The binder covered a largely helical surface on an HhH-GPD family protein from Methanomicrobiales, where a leucine and several small residues formed a patch bordered by charged side chains.

Target sequence: MDSENPPEIILKRIISCLQDIYGDAGWWPGDADQVMIGAILTQQTRWENVEKALSNLESVGIKTLDDVLAADDEIVMENIRCTGYYRMKTGRLKELSSFVAGKGGVDALYDVPVDELRRDLLGVKGVGAETADSILCYALNMPSYVIDSYTERISGCAGITAKKDRLKDLFEKILPCSVEKYQTCHGWFVEYAKEFCIKKRCDECRIKNLN

Starting sequence of the 94-residue minibinder: MSLEEKLEKLREKYERQAENAMRHLAKVFLRKMEKVLEKADKMTPEEFEEKVKRLVRQHTRLIKNYRNFKRRRYGEDVEELVEEYAEEEEEEEE

The binder's first helix lay against target Asp66 and the stretch from Ala101 to Gly105. Its second helix crossed target Leu69, Ala70 and Ser98 and reached Glu95 and Lys125. Each variant was compared with its parent, the best design up to that point. All structures and binding effects described here were computed, and would need to be confirmed by experiment.

R61K+L62V+E76N was a poorer predicted binder than the starting design. Binder Lys61 kept the salt bridge to target Asp72 but lost arginine's hydrogen bond to the Ala70 backbone. Binder Val62 reached only target Ala70, whereas leucine had also touched Asp66 and Leu69, and the neutral binder Asn76 gave up the salt bridge to target Lys125. Any of these losses may have contributed.

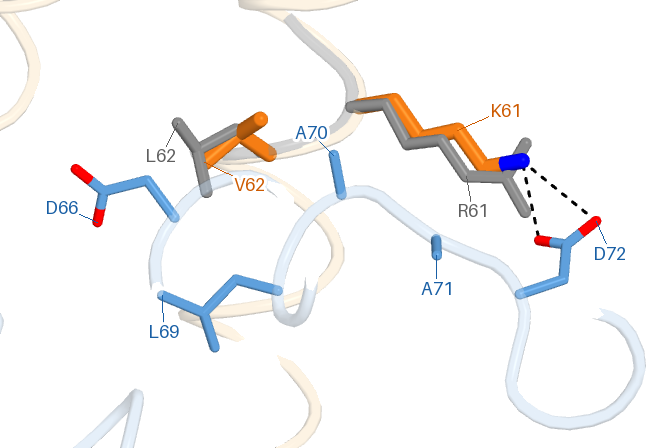
L62V and R61K near target Leu69, Ala70 and Asp72, with old side chains in gray, new ones in orange and target residues in blue. Only one of the repeated predictions is pictured each time, with dashes for its possible hydrogen bonds; some don't hold up in repeat predictions, and the text doesn't count them.

The calculation strongly disfavored R61P+F69Y. In the parent, binder Arg61 engaged target Ala70 and Asp72, and binder Phe69 rested on target Lys94, Glu95 and Ser98. The variant could not be placed reliably. Proline lacks a backbone amide hydrogen and may have distorted the second helix, although the added tyrosine hydroxyl was not tested separately.

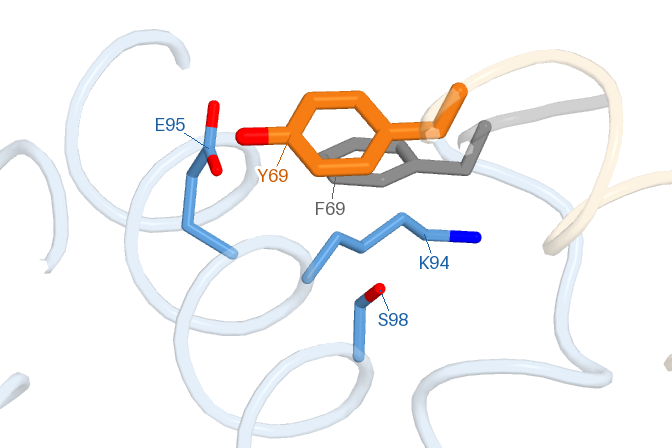
F69Y, overlaid on the parent's pose, beside target Lys94, Glu95 and Ser98.

R31H+R61I+N65H was predicted to diminish binding sharply, and no dependable complex emerged. Binder Arg31 had only grazed target Asp107, but binder Asn65 had hydrogen-bonded to the backbone of target Leu69 and Ala70. A bulkier histidine may not have matched that geometry, and isoleucine could form none of the polar contacts of binder Arg61.

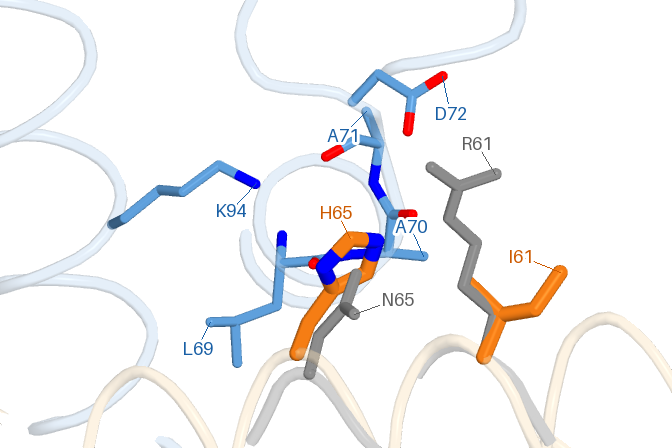
N65H and R61I, superimposed on the parent's pose, near target Leu69, Ala70 and Asp72.

By the model, K42E+F69M was more likely to bind, and it became the parent. Binder position 42 had no stable contact with the target before or after. Binder Met69 kept phenylalanine's contacts with target Lys94 and Glu95, though not Ser98, and binder Asn65 gained packing against target Leu69. A flexible nonpolar chain may have fitted better than the rigid ring, but the charge reversal at position 42 could also have mattered.

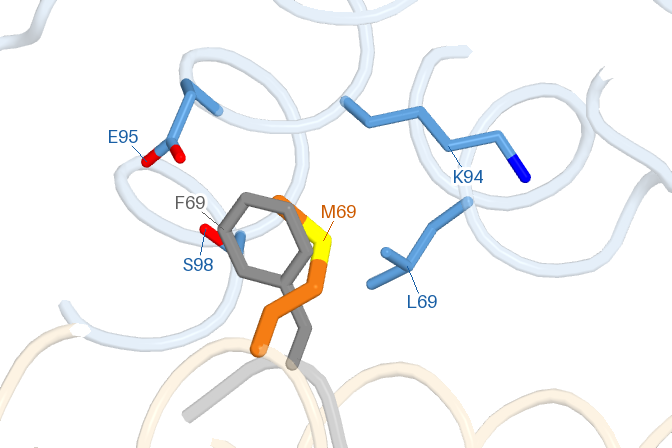
F69M among target Leu69, Lys94, Glu95 and Ser98.

M69K+R72K+R73W was a much poorer predicted binder than this new parent and had no well-defined position on the target. Binder Met69 had lain against target Lys94, so a lysine there may have been repelled. The other changes shortened binder Arg72, which had paired with target Glu95, and put a large ring where binder Arg73 had touched target Lys125. Removing that like-charge pairing did not rescue the combination.

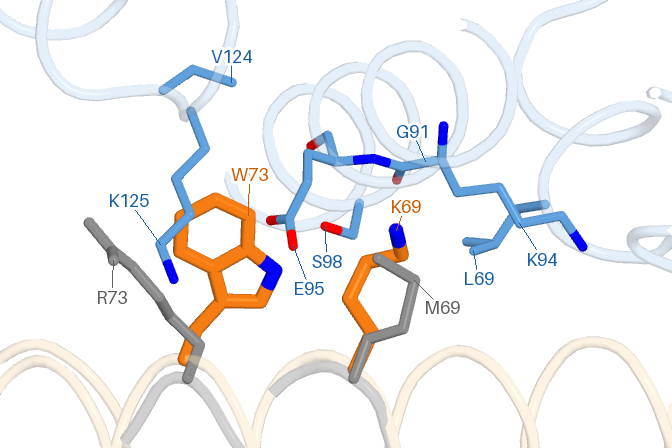
M69K and R73W, laid over the parent's pose, with target Lys94, Glu95, Ser98 and Lys125.

L25Q+L62E+Y66N was heavily disfavored by the calculation, which found no convincing bound arrangement. Binder Leu25 had only brushed target Asp66, but binder Leu62 and Tyr66 had together covered target Leu69, Ala70, Ser98, Ala101 and Gly102. Polar replacements probably suited this weakly polar patch badly, and binder Glu62 would also have brought a negative charge close to target Asp66.

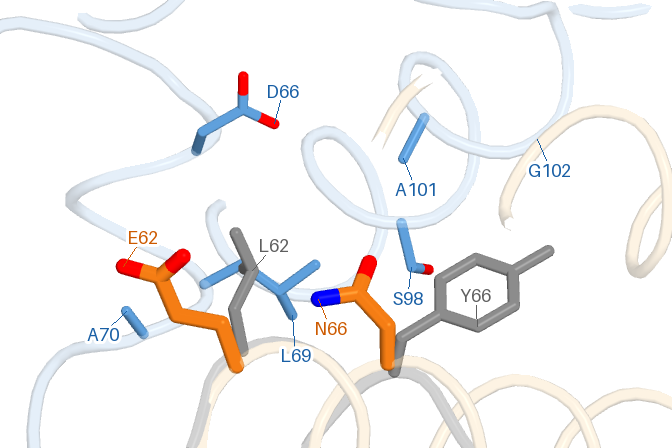
L62E and Y66N, overlaid on the parent's pose, facing target Asp66, Leu69, Ala70 and Ala101.

A21M+R73I was far less likely to bind, by the model, and its placement was uncertain. Binder Ala21 had sat close enough to target Ala101 for their backbones to hydrogen-bond, which probably left little room for methionine. Replacing binder Arg73, which had leaned on target Lys125, may have added to the effect.

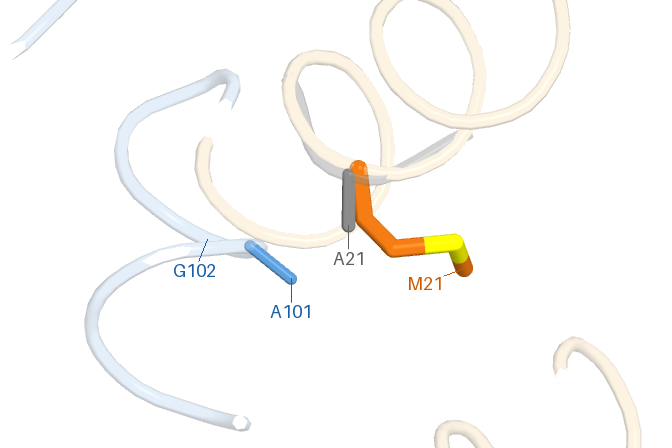
A21M next to target Ala101 and Gly102.

R61N+L62A was predicted to boost binding and was carried forward. Binder Asn61 still touched target Ala70 but lost the hydrogen bond to its backbone and the salt bridge to Asp72. Binder Ala62 retained target Leu69 and Ala70 while releasing Asp66. Nearby, binder Leu25 gained contact with target Leu69, whereas binder Asn65 lost its packing there and its hydrogen bond to target Ala70. With so much lost, the contacts did not readily explain the improvement, though smaller side chains may have let the helices settle more comfortably.

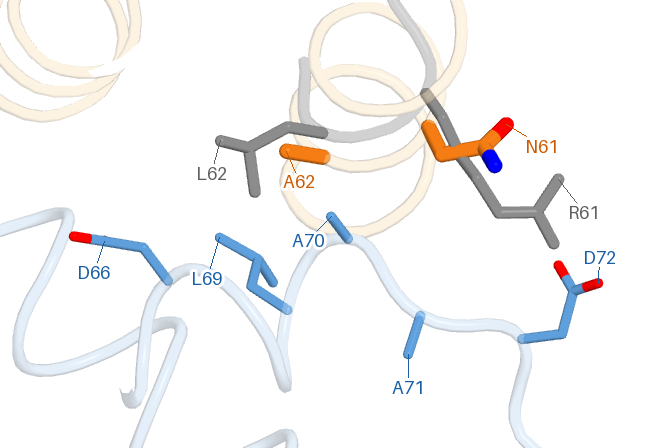
L62A and R61N beside target Asp66, Leu69, Ala70 and Asp72.

Against that parent, N20W+N61Y+A62S was a far poorer predicted binder, with no reliable pose. Binder Asn20 had hydrogen-bonded to the backbone of target Gly102, and binder Asn61 had adjoined target Ala70. Large aromatic rings may have crowded both sites, while binder Ser62 would have presented a hydroxyl to the nonpolar target Leu69 and Ala70.

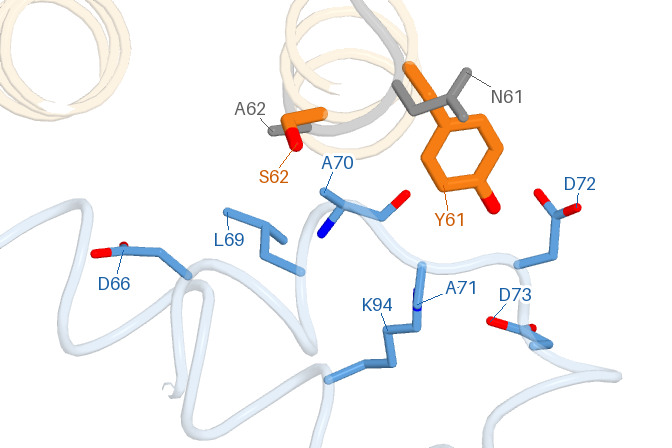
N61Y and A62S, superimposed on the parent's pose, near target Leu69, Ala70 and Asp72.

A21V+L25G+R72Q was strongly disfavored by the calculation. Binder Val21 still touched target Ala101, but the backbone hydrogen bond disappeared, and binder His24 and Tyr66 lost contact with that same alanine. This suggested that the branched valine held the binder away. Binder Gly25 no longer reached target Leu69, and binder Gln72 lost a marginal contact with target Glu95. New packing by binder Asn20 and Asn65 did not compensate.

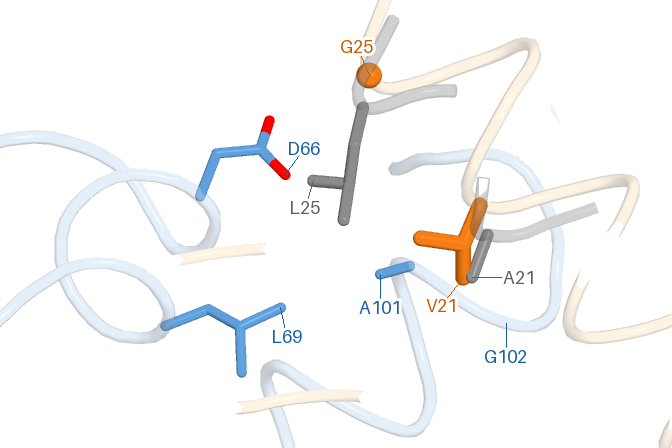
A21V and L25G with target Asp66, Leu69, Ala101 and Gly102.

For A62Q+Y66M+E76D, the prediction was greatly diminished binding, without a trustworthy complex. Glutamine put a longer, polar chain where binder Ala62 had met target Leu69 and Ala70, and methionine removed the ring that had covered target Ser98, Ala101 and Gly102. The shorter binder Asp76 may also have struggled to reach target Lys125.

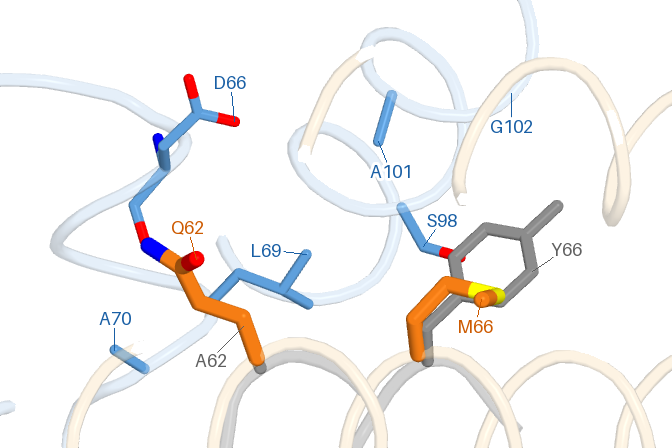
A62Q and Y66M opposite target Leu69, Ala70, Ser98 and Ala101.

The model rated A21G+L81V much less likely to bind. Binder Gly21 only skimmed target Ala101 and Gly102, without alanine's backbone hydrogen bond, and the binder shifted. Its Asn20, Ala62 and Lys70 lost their interactions with target Gly102, Leu69 and Ser98, respectively. Since binder position 81 made no lasting target contact, the likelier cause was the loss of alanine's methyl group, which supplies packing and supports helix formation.

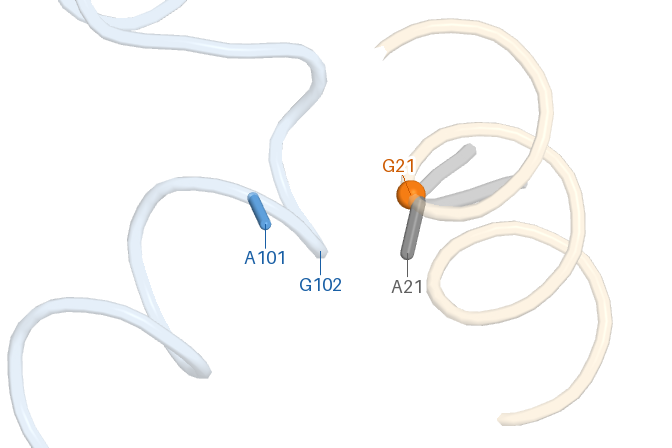
A21G beside target Ala101 and Gly102.

A62Q+Y66L proved a much poorer predicted binder and could not be positioned with confidence. Binder Glu76 was unchanged here, so a large drop did not require altering the partner of target Lys125. Glutamine may have fitted poorly against target Leu69 and Ala70, or leucine may have been an inadequate substitute for the flat ring over target Ala101 and Gly102.

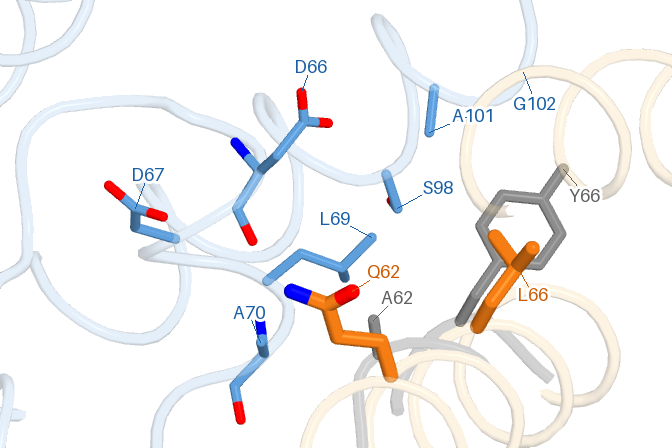
Y66L and A62Q, laid over the parent's pose, with target Leu69, Ala70, Ser98, Ala101 and Gly102.

R23K+Y66F+M69I was favored by the calculation and replaced the parent. Binder Phe66 covered target Ser98, Ala101 and Gly102 as tyrosine had, suggesting that the hydroxyl was dispensable. Binder Ile69 touched target Lys94 and Ser98, whereas the parent's methionine had reached these and Glu95. Binder Lys23, like the arginine before it, had no persistent target contact, and binder Asn20 gained packing against target Lys103. A better nonpolar fit was plausible, but no single change could be credited.

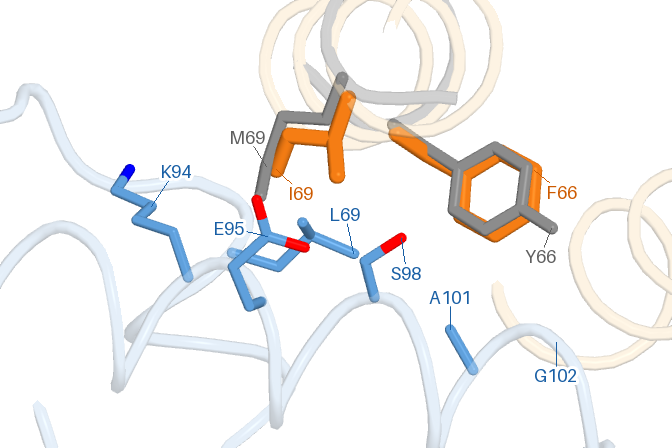
Y66F and M69I against target Lys94, Glu95, Ser98, Ala101 and Gly102.

L25K+F66L was predicted to diminish binding severely and gave no credible pose. Lysine placed a charge where binder Leu25 had met target Leu69, and burying a charge is generally costly. Leucine removed the aromatic face that binder Phe66 had laid on target Ser98, Ala101 and Gly102. Either change could have been responsible.

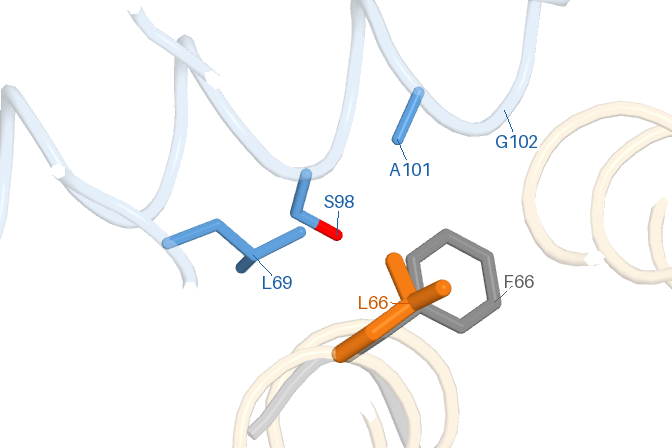
F66L, overlaid on the parent's pose, near target Leu69, Ser98, Ala101 and Gly102.

The best design overall carried R23K+K42E+R61N+L62A+Y66F+F69I relative to the start. It was a far better predicted binder than the starting design, and its interface was modelled with confidence.

Final sequence: MSLEEKLEKLREKYERQAENAMKHLAKVFLRKMEKVLEKADEMTPEEFEEKVKRLVRQHTNAIKNFRNIKRRRYGEDVEELVEEYAEEEEEEEE

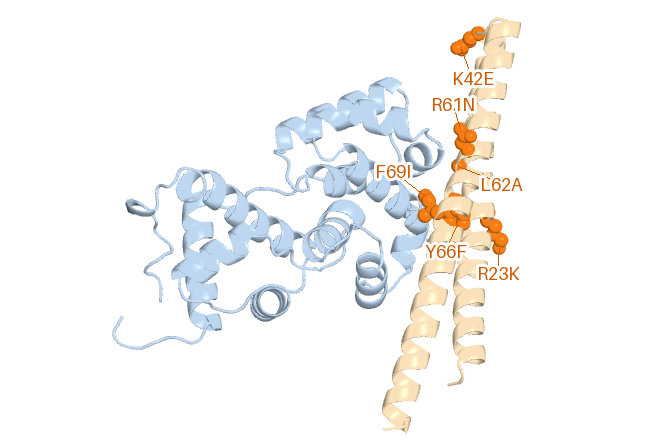
The final complex, with the target in pale blue, the binder in pale orange and side chains that differ from the start as orange spheres.

Taken together, the predictions favored a close, nonpolar fit at the center of the site. On the binder, this meant alanine at 21 against target Ala101, alanine at 62 and leucine at 25 against target Leu69, and an aromatic ring at 66 over target Ser98, Ala101 and Gly102. Isoleucine or methionine suited binder position 69 beside target Lys94, and asparagine sufficed at 61 without a salt bridge. Around this center, binder Asn20 and Asn65 hydrogen-bonded to the target backbone, and binder His24 to target Asp66 and the Gly104 backbone. At the rim, binder Lys32 paired with target Asp67, binder Arg72 and Arg73 with target Glu95, and binder Glu76 with target Lys125.

The predictions disfavored binders with glycine or larger residues at 21, polar or charged residues at 25 or 62, no ring at 66, lysine at 69, or proline or bulky hydrophobic residues at 61. Because every variant combined changes, these preferences remained inferences about the individual positions.